# Mutating a minibinder against a bacterial COQ10 START domain

An exposed patch of hydrophobic side chains poses a chemical problem: a binder must shield it from water while accommodating the charged groups around it. Here the patch belongs to a bacterial coenzyme Q-binding protein COQ10 START domain-containing protein, and the binder is a helical miniprotein of 82 residues. All structures and binding outcomes come from computation, not experiment.

Target sequence: MKTYYLEKIQFIDAPIEKIFDFFSKPENLKKITPEKLSFKILTPTPIVMNKGTLIDYTIRLFKIPIHWRTVITDYDPPHKFVDQQLKGPYVFWHHTHTFEEKDGGVEMIDKVSYVIPMGLLGRFMHFIWIKNDLKKIFSHREKIIDNILTNIS

Starting binder sequence: SEEERERVRRELARVARVALALIDEKGDQIRNFVAPNEDLSRKYGRVLRLRAAGASLDEIGAAFLDFLEAAEERMAEIERSQ

This is the structural model for those sequences.
């Protein structure tokens, strides 16, 4: 099976503790997720983030709600956390979030490794649709993150 | 055996349902992908004609897999050049 990679690097002019706190609260994911995905957290909030925390939510793909369950496999504030899919639309989804102080601000890096189901059909869907759609989702996140976090100095 | 043939028909129908949803959602992107290549355009065109003629899902699925097999090398070429 082919493994795909997505990496997004963003510089944020804000204190690292504020940035990490924002991203480590799953409640805030709706604020940075495109509205068309209809993101909805199913796990009762507030959610306490630690290694082993389980988060359940829904998104819409092809107008169909899909249940996604993730587990936090690493939690090292304020520098790193990792989430991994236990249930969802991918065969595999592993997302590393890192935060490092640089040049008076913070460099935030999102690294995603993922595998698409359905063999050659899945590869075609990725080529035509999923790769670009993921890029758009992360570009949307970048714009919203800049607005939210750089306006709190 | 007949059980094996029925299993294949069911799998082809599953392929067709996903493929038709993708065509409905991303038809313009697929058309742009196939347009420079006559073989791909012909194979994709056959899928669309089978749909328009009301062909069975397993026929549409088989045609789409034939298209996908032809598309694999072209996708790889484009990905290497980017």
């Amino acid at each position: 099976m082919k493994t795909y990679y997505l990496e997004k690097i963003q510089f944020i002019d804000a204190p690292i503790e504020k940035i990490f706190d924002f991203f480590s609260k799953p409640e805030n994911l709706k604020k940075i997720t495109p509205e068309k995905l209809s993101f909805k957290i199913l796990t009762p909030t507030p959610i306490v983030m630690n290694k082993g925390t389980l988060i359940d939510y829904t998104i819409r793909l092809f107008k169909i709600p899909i249940h996604w369950r993730t587990v936090i496999t690493d939690y090292d504030p304020p520098h790193k956390f990792v989430d991994q899919q236990l249930k969802g639309p991918y065969v595999f989804w592993h997302h590393t979030h890192t935060f490092e102080e640089k040049d008076g601000g913070v460099e935030m890096i999102d690294k995603v490794s993922y595998v698409i189901p359905m063999g050659l059909l899945g590869r075609f869907m990725h080529f035509i649709w999923i790769k670009n759609d993921l890029k758009k989702i992360f570009s949307h996140r970048e714009k919203i993150i800049d607005n939210i976090l750089t306006n709190i100095s | 055996s007949e059980e094996e043939r029925e299993r294949v028909r069911r799998e082809l129908a599953r392929v067709a349902r996903v493929a038709l949803a993708l065509i409905d959602e991303k038809g313009d992107q697929i058309r742009n992908f196939v347009a420079p290549n006559e073989d791909l355009s012909r194979k994709y065109g056959r899928v669309l004609r089978l749909r328009a003629a009301g062909a069975s899902l397993d026929e549409i699925g088989a045609a789409f897999l034939d298209f996908l097999e032809a598309a694999e090398e072209r996708m790889a070429e484009i990905e290497r050049s980017q």

Binder helices 1 and 3 lie against a target helix bearing Leu120, Leu121, Arg123, Phe124, Met125, Phe127 and Ile128. Target loops contribute Lys2, Phe62, Met118 and Trp129. Each round mutates the template, meaning the best design so far, and is compared with it. Mutated positions always belong to the binder.

## Helix 3 and the aromatic center

Round 1 combines Ser1Gly, at the N terminus, with Ala76Asp in helix 3. Neither original residue has a steady target contact. The variant's affinity is estimated to be higher than the template's, and both mutations are carried forward. Gly1 stays off the interface, while Asp76 forms a salt bridge with target Arg123. That charge pairing is the likelier cause, although neither mutation is tested alone.

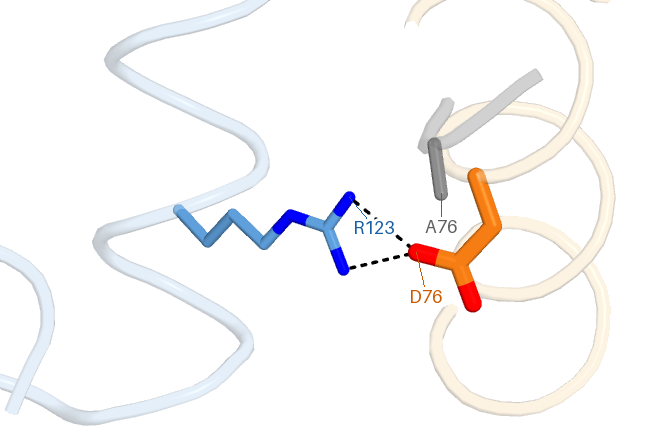
Ala76Asp beside target Arg123, with the old side chain in gray, the new one in orange and the target in blue. Each close-up shows one of several predicted models, with close polar atoms joined by dashes; the description keeps to bonds found in a majority of the models.

Round 2 makes Leu68Met in helix 3, where leucine rests against target Leu120, Leu121 and Phe124. Next to the template, the variant is predicted to bind worse, and it is dropped. Methionine reaches the same residues, but binder Val18 loses target Met118. Branched leucine may fit this hollow better than a longer, more flexible chain.

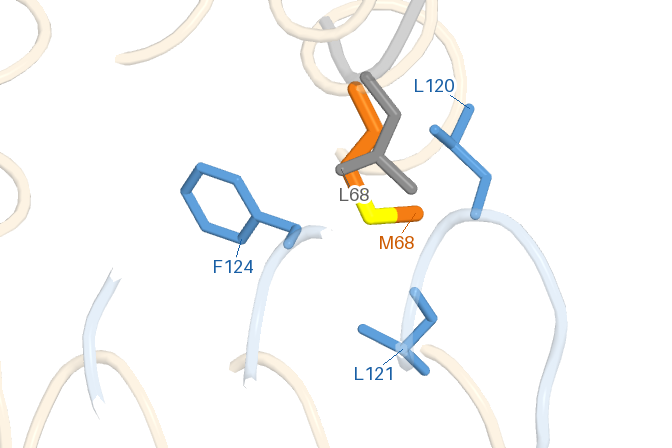
Leu68Met with target Leu120, Leu121 and Phe124.

Round 3 pairs Phe33Arg in helix 1 with Phe67Leu in helix 3. Both rings contact target Phe124, and Phe33 also meets Phe127 and Ile128. Relative to the template, the pair is expected to bind far worse and is discarded. No reliable bound arrangement emerges. Losing both rings while placing a charge on a nonpolar surface is a plausible cause, but the individual effects are unresolved.

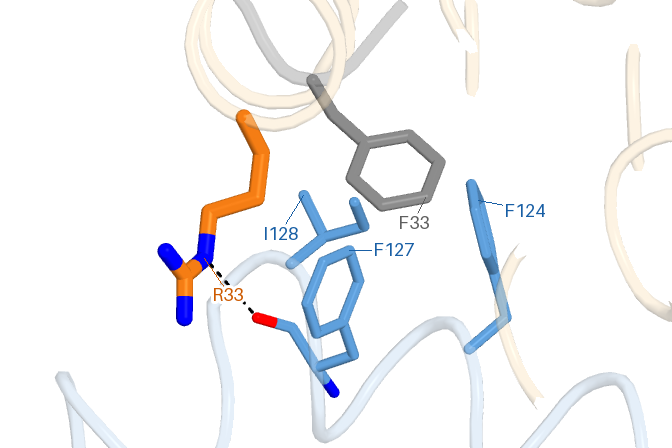
Phe33Arg with target Phe124, Phe127 and Ile128.

## Helix 1 near target Ile128 and the loops

Round 4 introduces Val15Ile and Gln29Phe in helix 1, where valine only grazes target Leu121 and glutamine grazes Ile128. Estimated affinity falls far below the template's, so neither is kept. Ile15 remains peripheral. Phe29 settles against Ile128, as does binder Leu22, but binder Phe33 loses that contact. The added ring may disrupt existing packing, though Ile15 could contribute.

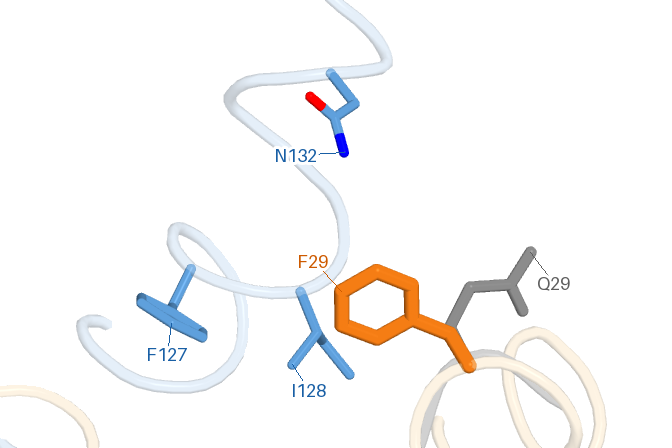
Gln29Phe with target Phe127, Ile128 and Asn132.

Round 5 tests Gln29Trp alone, again replacing the glutamine that skims target Ile128. The variant is predicted to bind far worse than the template and is dropped. Its position on the target cannot be modelled with confidence. Together with round 4, this suggests that position 29 accommodates large rings poorly.

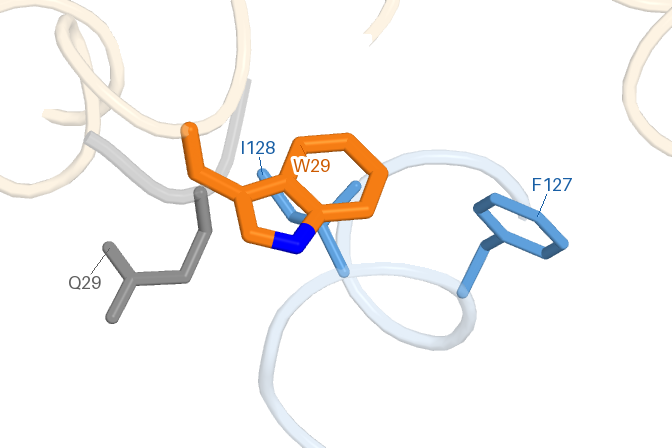
Gln29Trp with target Phe127 and Ile128.

Round 6 combines Leu12His and Ala21Leu in helix 1. Leu12 has no stable target contact, and Ala21 only just reaches target Phe62. Relative to the template, the pair is expected to bind better, and both are carried forward. His12 remains outside the interface, whereas Leu21 lies against target Phe62 and Trp129. Covering these rings with a longer side chain may explain the gain, but a role for His12 is not excluded.

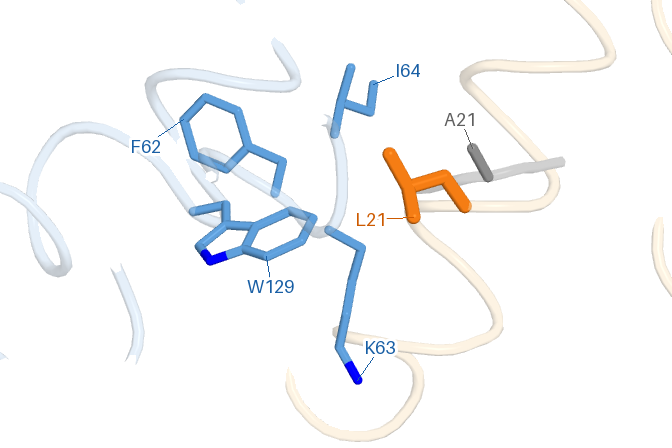
Ala21Leu with target Phe62, Lys63, Ile64 and Trp129.

## Around target Arg123 and Phe124

Round 7 makes Phe33His and Met75Tyr. Phe33 covers target Phe124, Phe127 and Ile128, while Met75 in helix 3 contacts Arg123, Phe124 and Phe127. Affinity is estimated to be far lower than the template's, and both are discarded. Tyr75 keeps methionine's partners, but His33 loses Phe124, and binder Val18, Leu21 and Leu22 also shed contacts. A smaller, polar ring at 33, a stiffer side chain at 75, or both may unsettle helix 1.

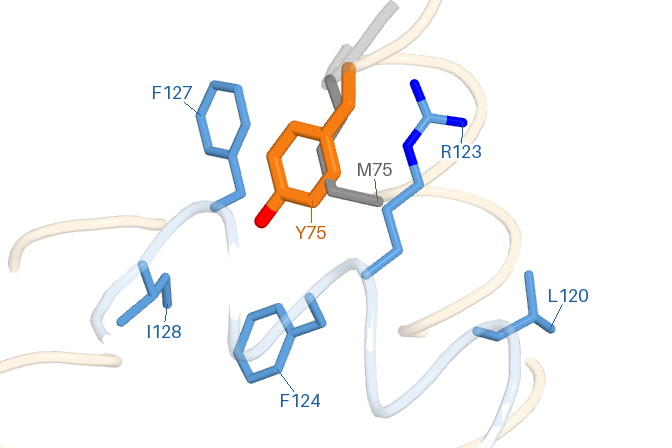
Met75Tyr with target Leu120, Arg123, Phe124, Phe127 and Ile128.

Round 8 pairs Glu69His with Glu72Asp in helix 3. Glu69 brushes target Leu120, and Glu72 leans on it. Next to the template, the variant is predicted to bind about equally well and is not adopted. Both new residues contact Leu120, and Asp72 forms a salt bridge and a backbone hydrogen bond with target Arg123. These may add little because binder Asp76 already pairs with that arginine.

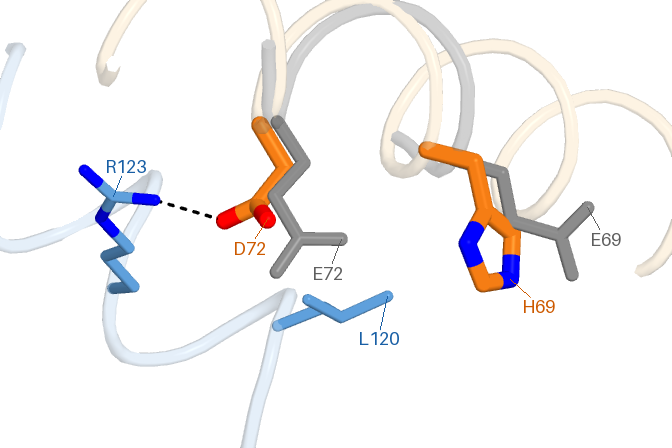
Glu72Asp and Glu69His with target Leu120 and Arg123.

Round 9 makes Leu22Ile in helix 1, where leucine contacts target Phe124, Met125 and Trp129. The mutation is expected to leave binding about the same, and the template stands. Isoleucine retains only Met125. It preserves the hydrophobic character, but the contacts do not explain why the reduced reach costs so little.

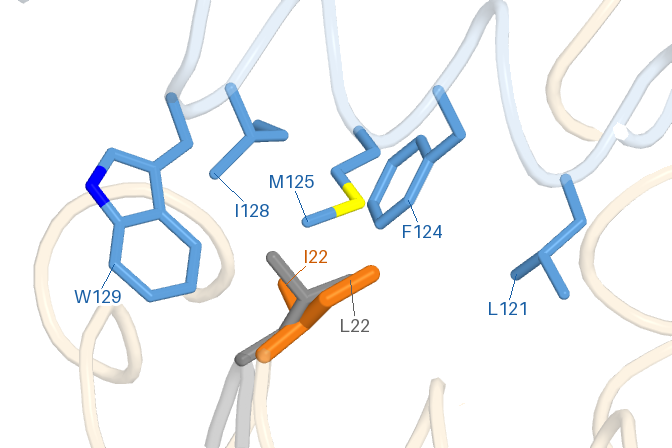
Leu22Ile with target Leu121, Phe124, Met125, Ile128 and Trp129.

## The loop-facing edge and the leucine patch

Round 10 combines Lys26Ala with Gln29Phe in helix 1. Lys26 lies along target Ile128 and Trp129, and Gln29 lightly touches Ile128. Estimated affinity is lower than the template's, so the pair is dropped. Ala26 keeps only Trp129, while Phe29 contacts Ile128. The result again fits a poorly accommodated ring at 29, though losing lysine's long aliphatic stem may also matter.

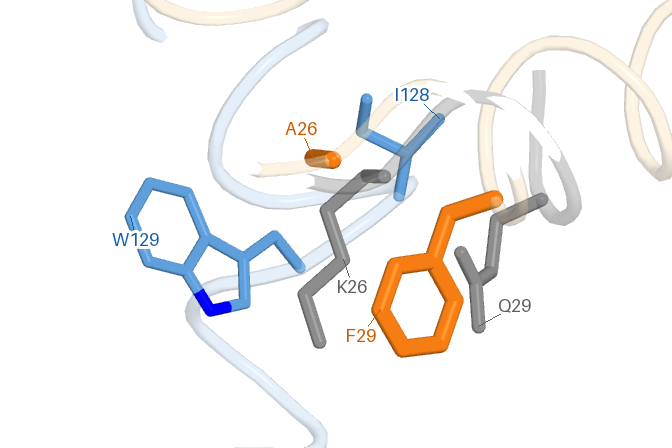
Lys26Ala and Gln29Phe with target Ile128 and Trp129.

Round 11 introduces Glu25Arg and Leu68Glu. Glu25 in helix 1 forms a salt bridge with target Lys63 and touches Trp129, while Leu68 covers Leu120, Leu121 and Phe124. The variant is predicted to bind far worse than the template and is discarded. Arg25 keeps Trp129 but loses the bridge. Glu68 loses Phe124 and hydrogen bonds to the backbone of Leu121, which probably cannot repay the cost of burying a carboxylate. Reversing the charge at 25 may compound the loss.

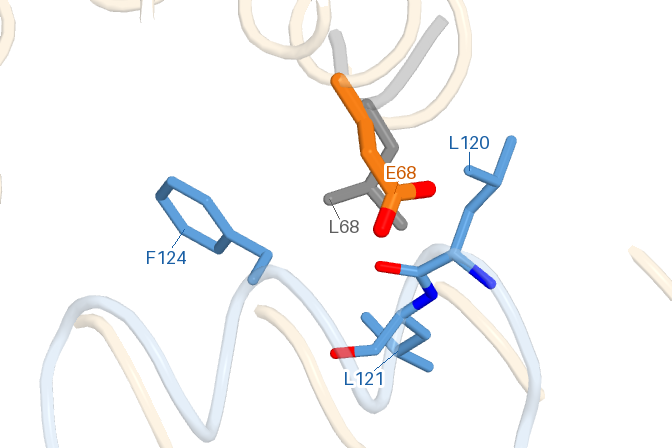
Leu68Glu with target Leu120, Leu121 and Phe124.

Round 12 makes Glu25Phe alone, replacing the same partner of target Lys63 and Trp129. Relative to the template, it is expected to bind about the same and is not kept. Phe25 contacts target Phe62 instead, and binder Ile30 loses target Ile128. Aromatic packing may offset these losses, and the salt bridge appears dispensable.

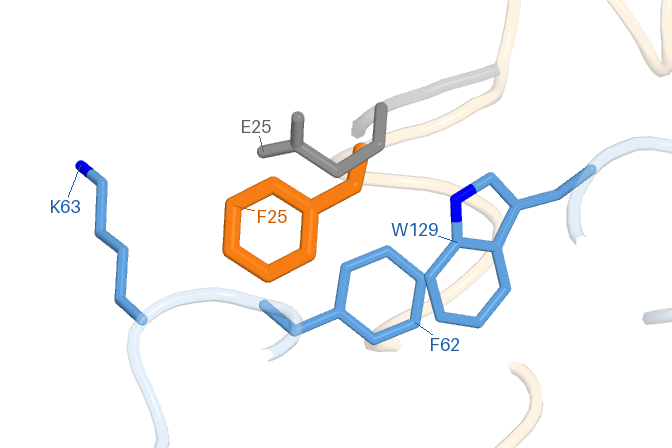
Glu25Phe with target Phe62, Lys63 and Trp129.

Round 13 pairs Leu21Lys with Glu69Arg. Leu21 sits against target Phe62 and Trp129, and Glu69 grazes Leu120. Affinity is estimated to be close to the template's, and neither is adopted. Lys21 contacts target Phe62 and Ile64, while Arg69 stays marginal. Lysine's methylene groups may stand in for leucine at this edge, leaving its charge in water.

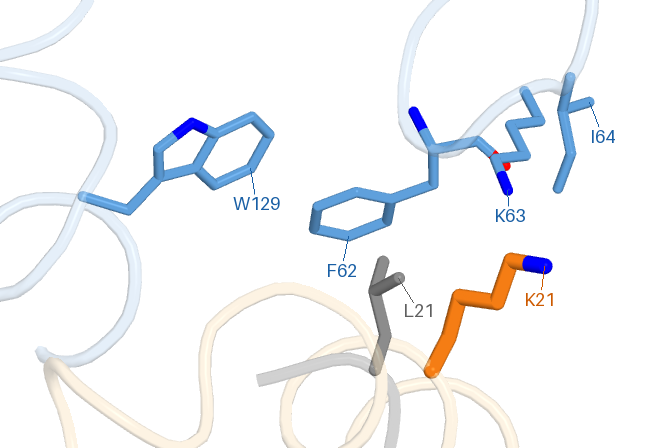
Leu21Lys with target Phe62, Lys63, Ile64 and Trp129.

Round 14 combines Leu68Ser with Gln82Ile. Leu68 spans target Leu120, Leu121 and Phe124, whereas C-terminal Gln82 scarcely touches target Lys131. Next to the template, the variant is predicted to bind far worse and is dropped. Ser68 reaches only Leu120, Ile82 has no steady partner, and binder Ile30 loses target Ile128. Small, polar serine probably leaves the patch underfilled, consistent with the other changes at 68, although its effect is not isolated.

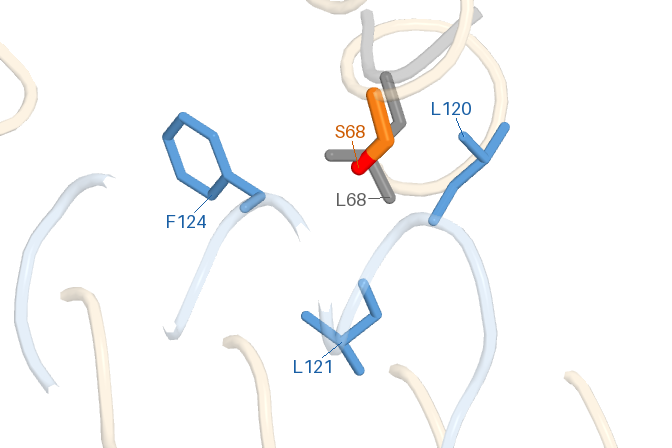
Leu68Ser with target Leu120, Leu121 and Phe124.

## Side chains over target Phe124

Round 15 makes Ile30Leu in helix 1, where isoleucine contacts target Phe124 and Ile128. Binding is expected to be about the same, so the template is unchanged. Leucine meets both residues, suggesting that this position accepts either branching pattern at the same hydrophobic volume.

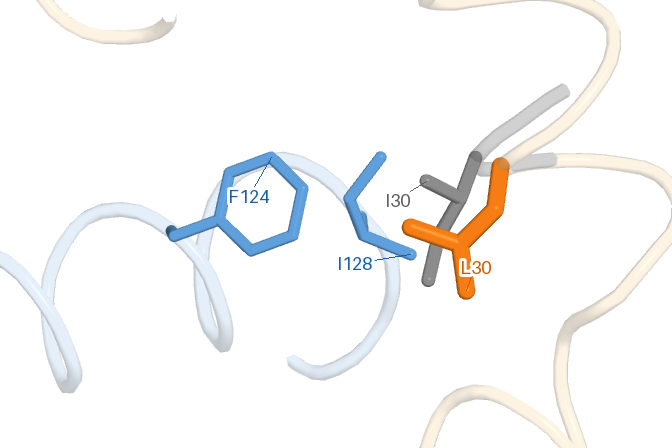
Ile30Leu with target Phe124 and Ile128.

Round 16 tests Phe67Arg in helix 3, replacing a ring that rests on target Phe124. The variant's affinity is estimated to be lower than the template's, and it is discarded. Arginine still reaches Phe124, while binder Lys26 shifts from target Ile128 to Phe62. A flexible, charged chain is probably a poorer neighbor for this hydrophobic center than phenylalanine.

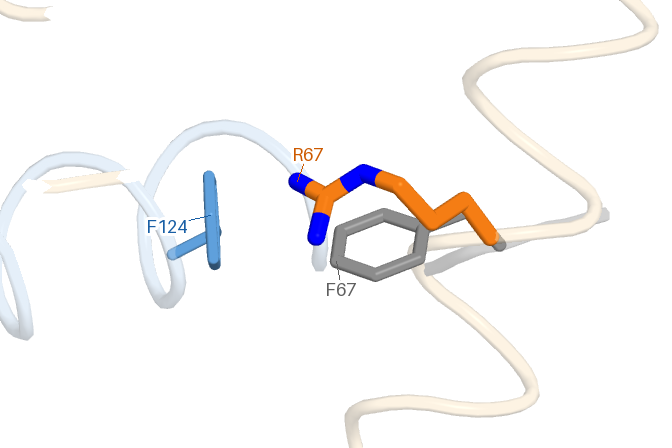
Phe67Arg with target Phe124.

## The flanks of the target helix

Round 17 combines Leu21Phe and Glu25Ile. Leu21 contacts target Phe62 and Trp129, and Glu25 engages Lys63 and Trp129. Next to the template, the variant is predicted to bind worse and is dropped. Both new side chains meet Phe62 and Trp129, and the Lys63 bridge disappears. Since round 12 tolerates losing that bridge, crowding around the two target rings may be the better explanation.

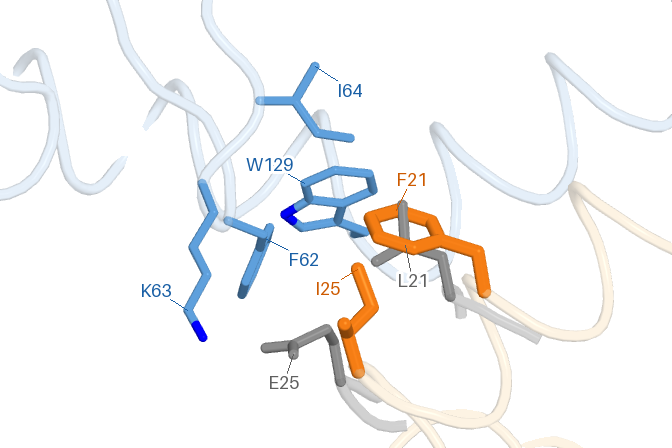
Leu21Phe and Glu25Ile with target Phe62, Lys63, Ile64 and Trp129.

Round 18 makes Glu72Gln and Asp76Leu in helix 3. Glu72 rests on target Leu120, and Asp76 forms a salt bridge with Arg123. Relative to the template, the pair is expected to bind worse and is not kept. Gln72 retains Leu120, but Leu76 hardly reaches Arg123. Removing negative charge beside the arginine is the likely cause, in agreement with round 1.

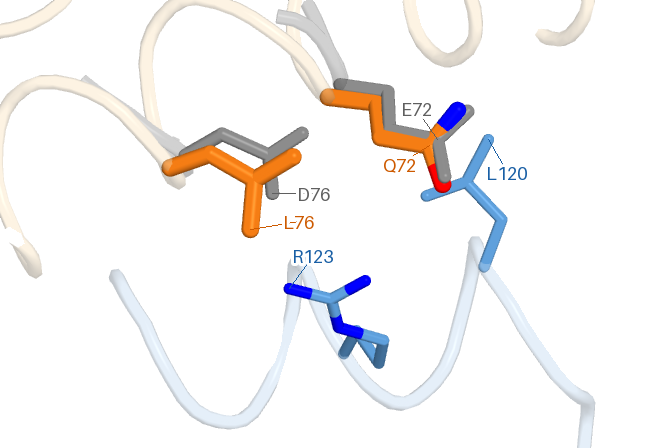
Glu72Gln and Asp76Leu with target Leu120 and Arg123.

Round 19 tests Gln29Asn, shortening the helix 1 side chain that grazes target Ile128. Affinity is estimated to be higher than the template's, and the mutation is carried forward. Asn29 contacts Ile128 and hydrogen bonds to its backbone. Nearby, binder Leu22 gains target Phe62 and Ile128, Lys26 trades Ile128 for Phe62, and Val18 loses Met125. The shorter amide seems to place its polar group well without the bulk of phenylalanine or tryptophan.

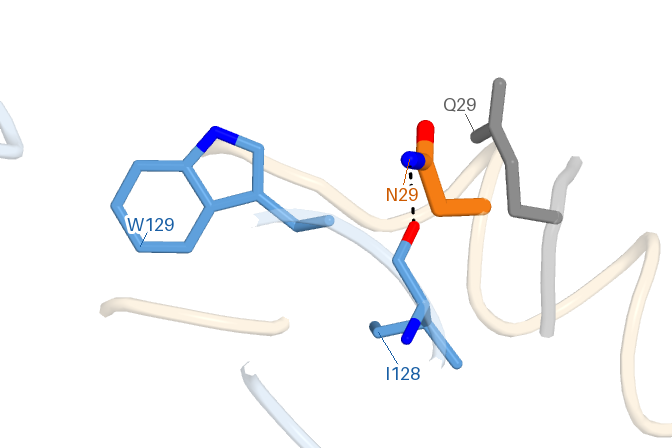
Gln29Asn with target Ile128 and Trp129.

## What the target favors

The best design carries Ser1Gly, Leu12His, Ala21Leu, Gln29Asn and Ala76Asp. It is predicted to bind far better than the starting design, with a confidently modelled interface.

Final binder sequence: GEEERERVRREHARVARVALLLIDEKGDNIRNFVAPNEDLSRKYGRVLRLRAAGASLDEIGAAFLDFLEAAEERMDEIERSQ

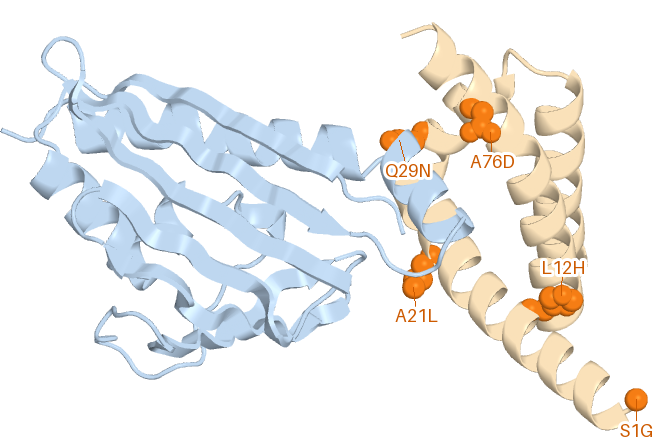
The final complex, with the target in pale blue, the binder in pale orange and side chains that differ from the start as orange spheres.

The predictions favor a hydrophobic center over target Leu120, Leu121, Phe124, Phe127 and Ile128. Single mutations support leucine at binder position 68 and phenylalanine at 67, while support for Phe33 and Met75 comes only from paired changes. Positions 22 and 30 accept leucine or isoleucine. Binder Val18, Phe64 and Ile78 complete this surface but are untested.

At the rim, the predictions favor a short amide at binder position 29 for the backbone of target Ile128, and acidic residues facing target Arg123. In the final model, binder Glu72, Asp76 and Glu79 all pair with that arginine, and Glu79 also pairs with target Lys2. The loop-facing edge is more permissive: position 25 takes glutamate or phenylalanine, and 21 appears to take leucine or lysine, although Leu21 is not a steady contact in the final model.

The changes to avoid, on these predictions, are charged or polar side chains in the hydrophobic center, large rings at binder position 29, phenylalanine at 21 together with isoleucine at 25, and removal of the acids beside target Arg123.